The target, a vanillate O-demethylase oxidoreductase from Mycobacteriales, poses a problem of mixed chemistry. Its site combines loops of small and nonpolar residues with both basic and acidic side chains, so a binder must fit an uneven surface while accommodating charges of either sign.

Target sequence: MITSPRSSRRPSPSPRQMVESFEIELRRSGRVVTVPSDRTALSAVRDVLPTAEFDCLRGECGACVAKVLEGIPDHRDTVLSERARQAGKRIILCVSRSATPRLVLDL

The starting design is a helical minibinder of 94 residues: DPNEIFLFDTVIDIEDAREEGKGEADIRAILQRGARHLDRFLEGKPREVRRAFRRIFERIDPSPRVLRRLRRELRRHGQSRYVRLVDILARAVQ

Computed backbone of the complex, before any changes:
Amino acid sequence: MITSPRSSRRPSPSPRQMVESFEIELRRSGRVVTVPSDRTALSAVRDVLPTAEFDCLRGECGACVAKVLEGIPDHRDTVLSERARQAGKRIILCVSRSATPRLVLDL
Amino acid sequence: DPNEIFLFDTVIDIEDAREEGKGEADIRAILQRGARHLDRFLEGKPREVRRAFRRIFERIDPSPRVLRRLRRELRRHGQSRYVRLVDILARAVQ
């Protein structure tokens, strides 16, 4: 019998945990995925789109870039310029997350 | 690589311009702005890499046949890592 004191000790989630987990709506495929705090956005997207592209997985090459239709990315890459990050129209899925509970991607 | 950032800015600017319905003069201006960073990016790179990126930024015939030849040349000389960048730029330019 396994006790899970990490999850079973918190009957209600803290506000920070709700922000750390987010949803991605894939507009073209009509799919919705949840990105838990311990997985990358790319990993979660590939569960439903196995053909989603990647290469370096370190936020350095841009292979996993996606267009953002709604929501605000939390950028952690070294590919996009400061201007591109501020515009919020692109996200590097292998390292970046979301500053909003939900993102809508043109996938 | 900080010297590659301008490539993504150039692609993004072209894609945004096309979505806004802008014309070829606007695309050319975007390429000209990006080309200001090209010499720094190409410094120390092999001849086939320099030729590929200059051809795209100067808009010298980005047809599928030319693109296949550029990709093949890059692969033959061990420059496979630049093939994806060439593809991204070439698609945006067309």
């Amino acid at each position: 019998m396994i006790t899970s004191p990490r999850s079973s000790r918190r009957p209600s989630p803290s506000p920070r945990q709700m922000v750390e987990s987010f949803e991605i709506e894939l507009r073209r495929s009509g799919r919705v995925v949840t990105v838990p705090s311990d997985r990358t956005a790319l990993s979660a997207v590939r569960d439903v789109l196995p053909t989603a592209e990647f290469d370096c997985l370190r936020g350095e090459c841009g292979a996993c870039v996606a267009k953002v239709l709604e929501g605000i990315p939390d950028h952690r890459d070294t590919v996009l310029s400061e201007r591109a990050r501020q515009a919020g129209k692109r996200i590097i899925l292998c390292v970046s997350r979301s500053a909003t509970p939900r993102l809508v991607l043109d996938l | 690589d900080p010297n590659e950032i301008f490539l993504f800015d150039t692609v993004i600017d072209i894609e945004d311009a096309r979505e806004e319905g802008k014309g070829e003069a606007d695309i050319r201006a975007i390429l000209q702005r990006g080309a200001r960073h090209l010499d720094r990016f190409l410094e120390g790179k092999p001849r086939e890499v320099r030729r590929a990126f200059r051809r795209i930024f100067e808009r010298i015939d980005p047809s599928p046949r030319v693109l296949r030849r550029l990709r093949r040349e890059l692969r033959r000389h061990g420059q496979s890592r630049y093939v994806r960048l060439v593809d991204i730029l070439a698609r945006a330019v067309q």

All structures and binding outcomes here are computed by a model, not measured in the lab. Each mutant is made from, and compared with, the best design so far, called the baseline.

## Mutant 1

Arg84→Ala and Ile88→His, in binder helix 5, are predicted to be strongly beneficial. Ala84 gives up a salt bridge to target Glu53 but still rests against Ala63. Where Ile88 has no steady partner, His88 hydrogen-bonds to the backbone of target Gly62 and packs against Val65. These contacts may outweigh the lost ion pair, though neither change is tested alone. The mutant becomes the baseline.

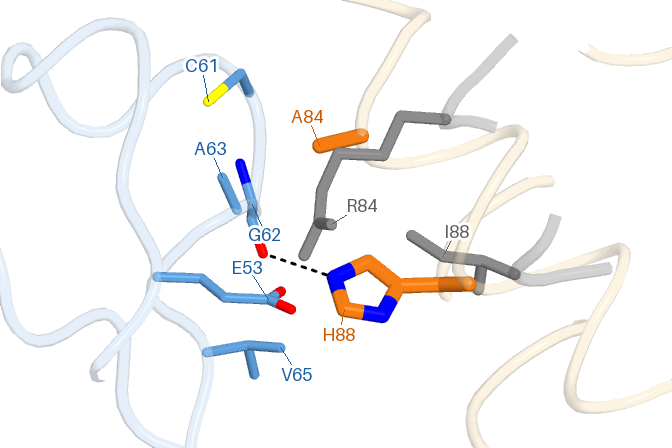
Arg84→Ala and Ile88→His near target Glu53, Gly62, Ala63 and Val65, with old side chains gray, new ones orange and target residues blue. In every panel, a dashed line is a polar contact in that particular model; only those that persist from model to model count as bonds in the text.

## Mutant 2

Ile12→Arg and Glu19→Lys in helix 1, with Arg91→Asn in helix 5, score far below the baseline. The model finds no reliable placement for this binder. In the baseline, Ile12 lies against target Arg90 and Glu19 pairs with target Lys67, while Arg91 only grazes target Glu53. Placing positive charges opposite basic residues plausibly causes repulsion.

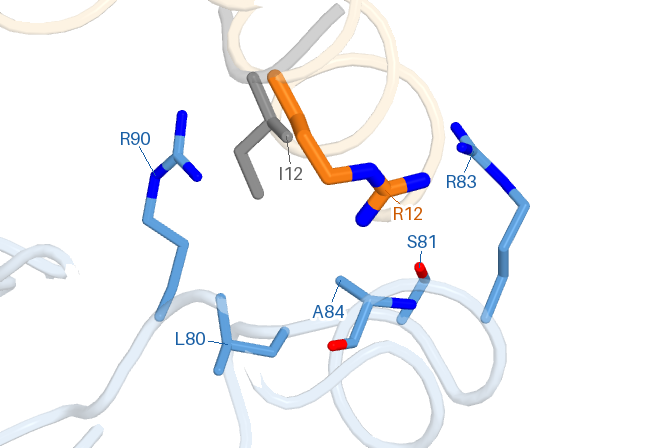
Ile12→Arg, overlaid on the baseline pose, near target Arg83 and Arg90.

## Mutant 3

With Ala84→Tyr and His88→Leu, predicted binding is reduced. Tyr84 extends the contact with target Ala63 to Gly62 and Val65, but Leu88 loses both the hydrogen bond and the packing of histidine. The broader contact at position 84 apparently fails to compensate, and the baseline stands.

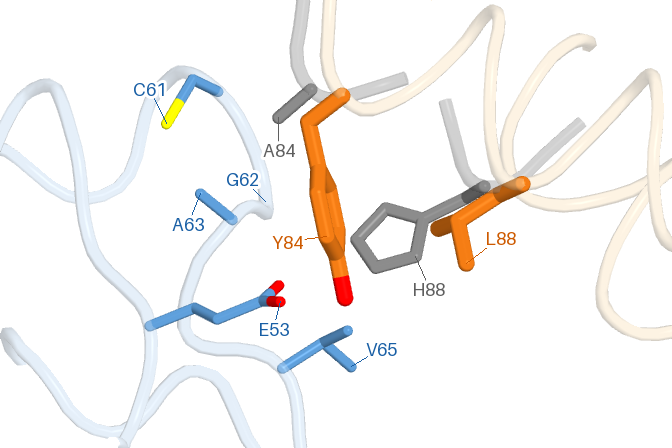
Ala84→Tyr and His88→Leu beside target Gly62, Ala63 and Val65.

## Mutant 4

Ile12→Tyr and Asp16→Gln, in helix 1, are expected to reduce affinity sharply. Both original residues engage target Arg90, Ile12 by packing and Asp16 by a salt bridge. A bulky ring and a lost charge could disrupt that arrangement, but the mutant's pose is too uncertain to tell.

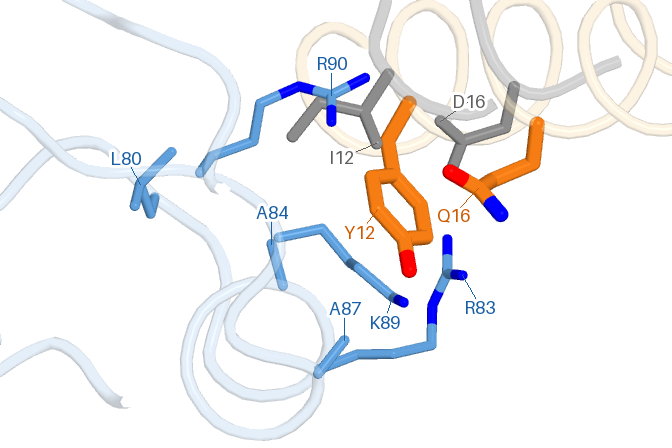
Ile12→Tyr and Asp16→Gln near target Arg83, Lys89 and Arg90.

## Mutant 5

Phe8→His, Asp9→Gly and Glu15→Asp, all in helix 1, are predicted to be highly deleterious. No dependable complex emerges. In the baseline, Phe8 covers target Gly62, Val65 and Val79, Asp9 hydrogen-bonds to target Ser81 and pairs with Arg83, and Glu15 pairs with target Arg90. Histidine is more polar, glycine has no carboxylate and aspartate has less reach, so any of the changes could contribute.

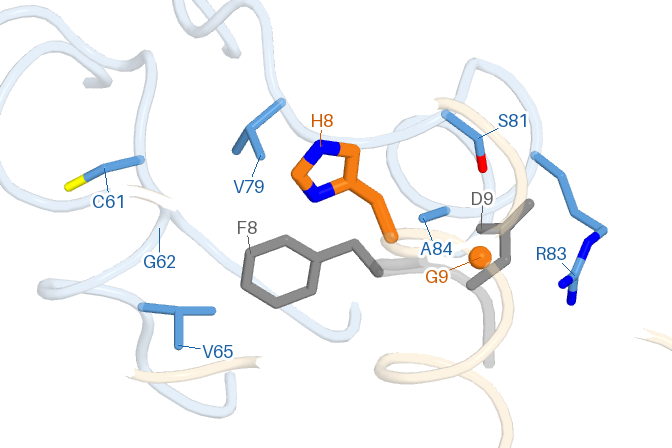
Phe8→His and Asp9→Gly, overlaid on the baseline pose, near target Val79, Ser81 and Arg83.

## Mutant 6

Combining Asp13→Tyr in helix 1 with Arg81→Leu and His88→Met in helix 5 greatly reduces predicted binding. The pose becomes uncertain. Tyrosine cannot reproduce Asp13's salt bridge to target Arg83, and methionine is a poor substitute in His88's hydrogen bond to target Gly62. Binder Arg81 only brushes target Cys61, making it a less obvious cause.

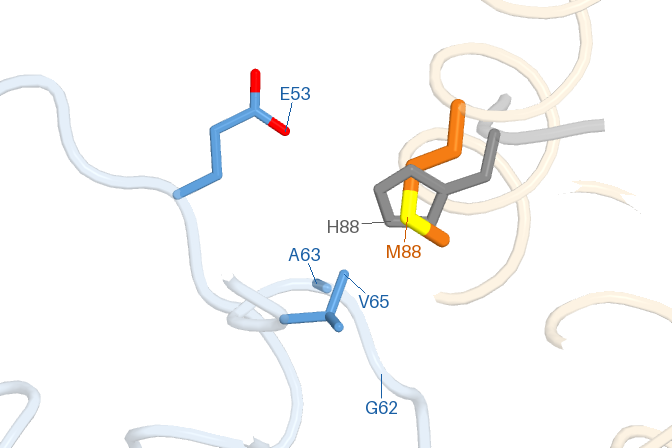
His88→Met beside target Gly62, Ala63 and Val65.

## Mutant 7

The mutant carrying Glu19→Ser and Ala84→Asp is predicted to bind much more weakly. Ser19 loses the salt bridge to target Lys67. Asp84 still touches target Ala63 but presses its negative charge against target Asp55. Lost attraction and added repulsion probably outweigh a new contact between binder Phe8 and target Leu80.

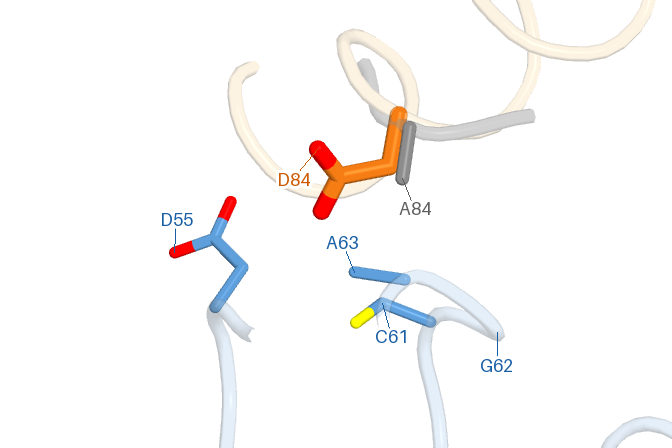
Ala84→Asp near target Asp55 and Ala63.

## Mutant 8

Phe8→Leu, Asp9→Leu and Glu19→Asp together score far below the baseline. Without a trustworthy pose, only the old contacts offer clues. The changes remove the ring lying on target Gly62, Val65 and Val79, delete the carboxylate serving Ser81 and Arg83, and shorten the acid that reaches Lys67.

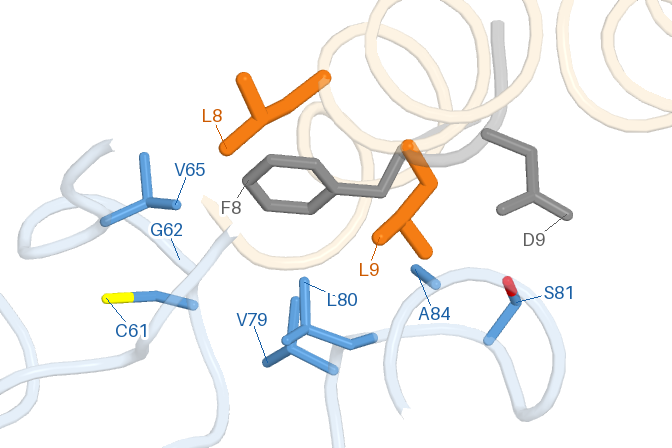
Phe8→Leu and Asp9→Leu near target Val65, Val79 and Ser81.

## Mutant 9

Asp9→Glu alone is predicted to be strongly deleterious. The charge is preserved, yet one extra methylene leaves the model unable to place the binder with confidence. This suggests that engaging target Ser81 and Arg83 together depends on aspartate's exact reach. Losing Asp9 might therefore be enough to explain mutants 5 and 8.

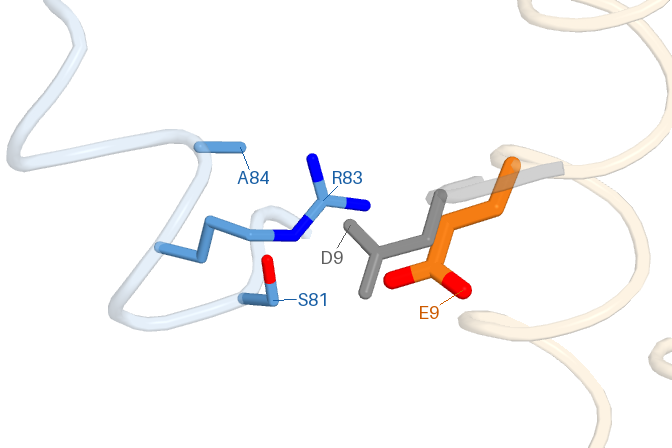
Asp9→Glu, overlaid on the baseline pose, beside target Ser81 and Arg83.

## Mutant 10

With Ile5→Gln, Phe8→Leu and Ile12→Asp in helix 1, predicted binding is essentially unchanged. The binder shifts on the site. Gln5 touches target Leu80 as well as Ser81, Leu8 retains only Val65, and Asp12 replaces packing against target Arg90 with a salt bridge.

Elsewhere, binder Glu15 gains target Lys67 as a partner, Glu19 switches from Lys67 to Lys89, and Asp9 packs against Arg83. Binder Asp16 loses its salt bridge and His88 its hydrogen bond. Gains and losses appear to cancel, and the baseline is kept.

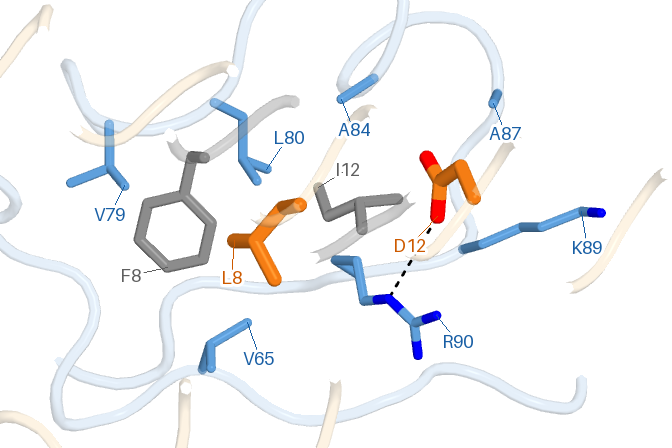
Phe8→Leu and Ile12→Asp near target Val65, Val79 and Arg90.

## Mutant 11

His88→Tyr is expected to enhance affinity. The ring still packs against target Val65, while its hydrogen bond moves from the Gly62 backbone to Arg90, presumably helped by tyrosine's longer reach. Binder Ala84 also gains contact with target Cys61, although Glu19 now sits near the like charge of target Asp106. Tyr88 joins the baseline.

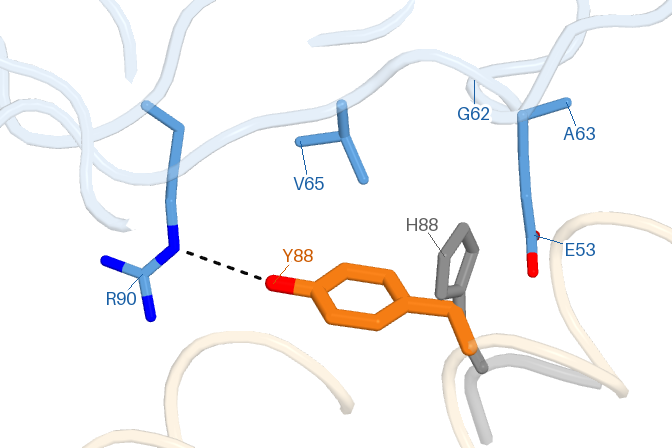
His88→Tyr among target Gly62, Val65 and Arg90.

## Mutant 12

Predicted binding falls steeply with Asp9→Tyr and Asp16→Tyr. Large neutral rings replace the acids that pair with target Arg83 and Arg90, and no credible pose results. This fits the sensitivity of position 9, but leaves the role of position 16 unresolved.

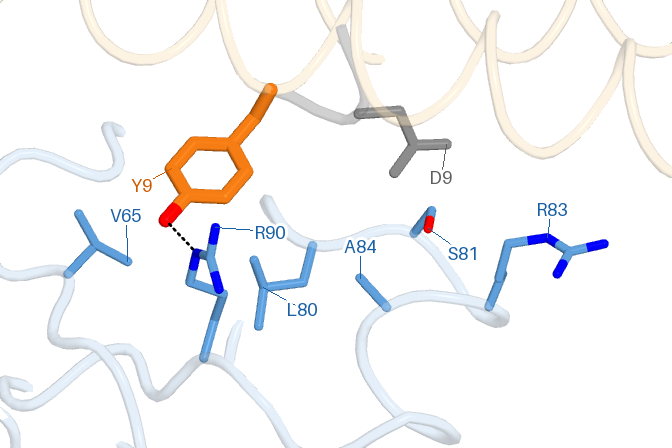
Asp9→Tyr near target Ser81 and Arg83.

## Mutant 13

Phe8→Met, Asp13→Tyr and Arg91→Val are expected to reduce affinity greatly. Met8 keeps target Gly62 and trades Val79 for Val65. Tyr13 merely packs against target Arg83, which also loses its salt bridge to binder Asp9. Val91 gives up the salt bridge that Arg91 makes to target Glu53 in this baseline. The missing ion pairs likely cost more than binder Tyr88 gains from a new hydrogen bond to the target's Ala63 backbone.

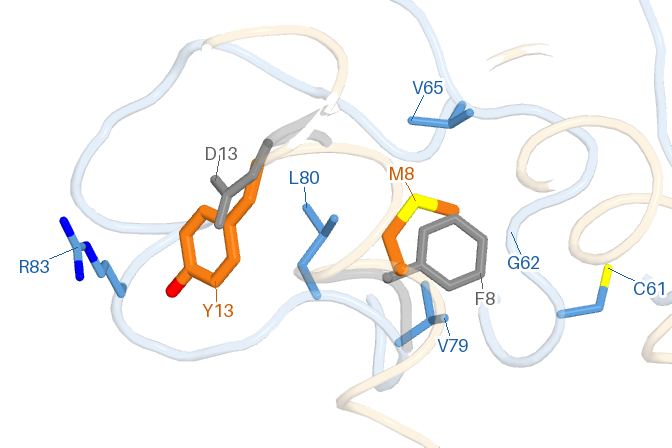
Phe8→Met and Asp13→Tyr near target Gly62, Val65, Val79 and Arg83.

## Mutant 14

Asp1→Pro at the binder's N-terminus, Ile5→Ala and Tyr88→His are together predicted to be neutral. Neither residue at position 1 holds a lasting contact, and Ala5 touches target Ser81 as isoleucine does. His88 stays on target Val65 and returns its hydrogen bond from Arg90 to Gly62, while binder Glu19 no longer approaches target Asp106. Since histidine scores below tyrosine in mutant 11, the other changes may compensate. None is carried forward.

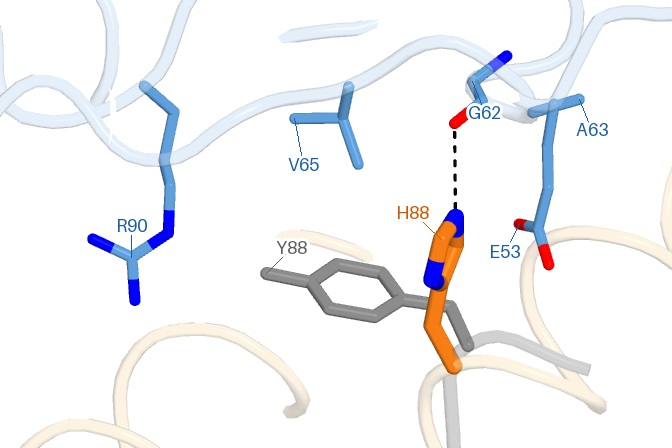
Tyr88→His beside target Gly62, Val65 and Arg90.

## Mutant 15

With Phe8→Trp, Asp13→Ser and Tyr88→Gln, the design is predicted to bind far more weakly. Its placement is unreliable. Tryptophan may crowd target Gly62 and Val79, serine cannot form the salt bridge to Arg83, and glutamine lacks the ring that rests on Val65.

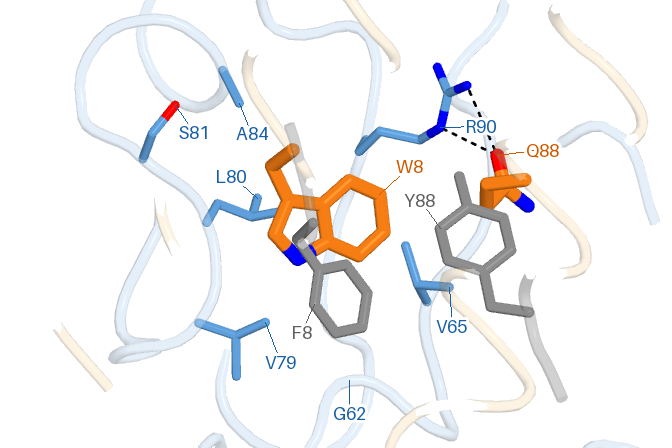
Phe8→Trp and Tyr88→Gln near target Gly62, Val65, Val79 and Arg90.

## Mutant 16

Phe8→Tyr with Asp16→Asn scores far below the baseline. Though chemically modest, these changes leave no convincing pose. The added hydroxyl may fit poorly against target Gly62 and Val79, and the amide removes a charge facing Arg90. Their effects cannot be separated.

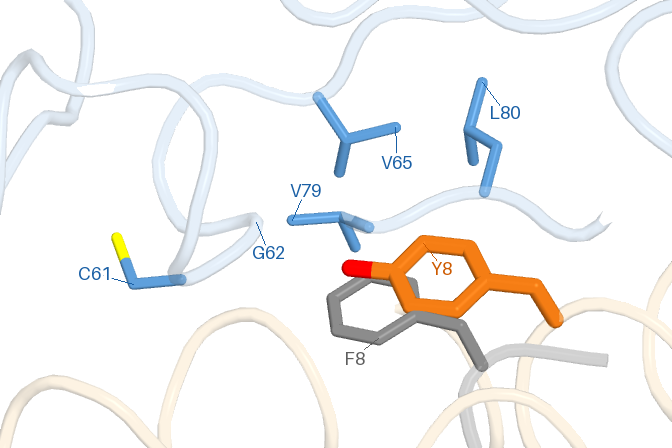
Phe8→Tyr beside target Gly62, Val65 and Val79.

## Mutant 17

Ile5→Ala, Leu85→Phe and Tyr88→His improve predicted binding, and all are kept. Ala5 preserves the contact with target Ser81. His88 remains on target Val65 and hydrogen-bonds to the Ala63 backbone in place of Arg90, while binder Asp1 gains a backbone-to-backbone hydrogen bond with target Thr78.

Position 85, in helix 5, has no steady target contact before or after, so contacts do not fully explain the gain. Phe85 may act indirectly, but the otherwise matching mutant 14 also differs at position 1, so its effect is not isolated.

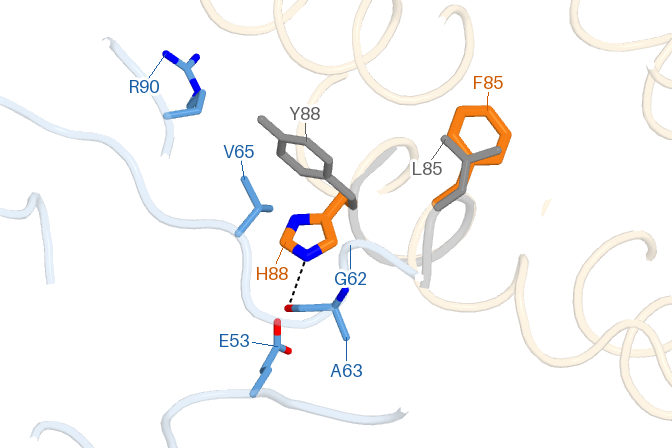
Tyr88→His and Leu85→Phe with target Gly62, Ala63, Val65 and Arg90.

## What the target wants

Mutant 17 is the best design overall. It differs from the start by Ile5→Ala, Arg84→Ala, Leu85→Phe and Ile88→His, and is predicted to bind far more tightly.

Final sequence: DPNEAFLFDTVIDIEDAREEGKGEADIRAILQRGARHLDRFLEGKPREVRRAFRRIFERIDPSPRVLRRLRRELRRHGQSRYVAFVDHLARAVQ

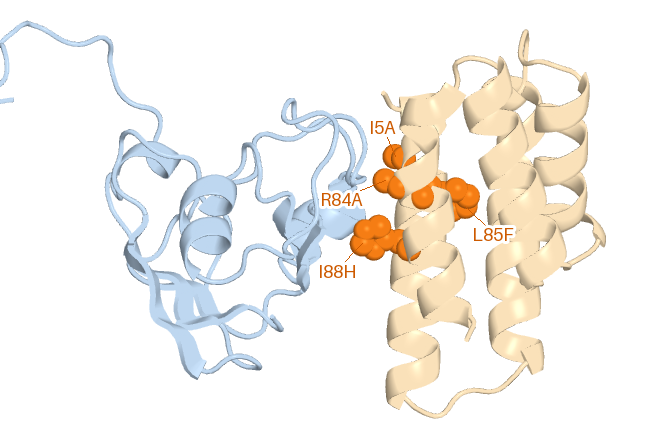
The final complex, with the target pale blue, the binder pale orange and side chains that differ from the start as orange spheres.

The predictions favor an acidic face on binder helix 1, with Asp9 and Asp13 opposite target Arg83, Glu15 and Asp16 opposite Arg90, and Glu19 opposite Lys67. The clearest preference is for aspartate at position 9, where it also hydrogen-bonds to target Ser81 and even glutamate scores poorly. Evidence for the other acids comes from combined changes. Binder Phe8 and Ile12 supply packing, although Leu8 and Asp12 are tolerated alongside Gln5 in a shifted pose. Alanine suffices at position 5.

On helix 5, the predictions favor a small neutral residue at position 84 and a hydrogen-bonding ring, histidine or tyrosine, at position 88 against target Val65. The best design also keeps Arg91 opposite target Glu53 and carries Phe85. The models argue against stripping acids from helix 1, adding positive charge opposite target Lys67 and Arg90, or placing an acid beside target Asp55. Larger or more polar rings at binder position 8 also look risky, though they appear only alongside other changes.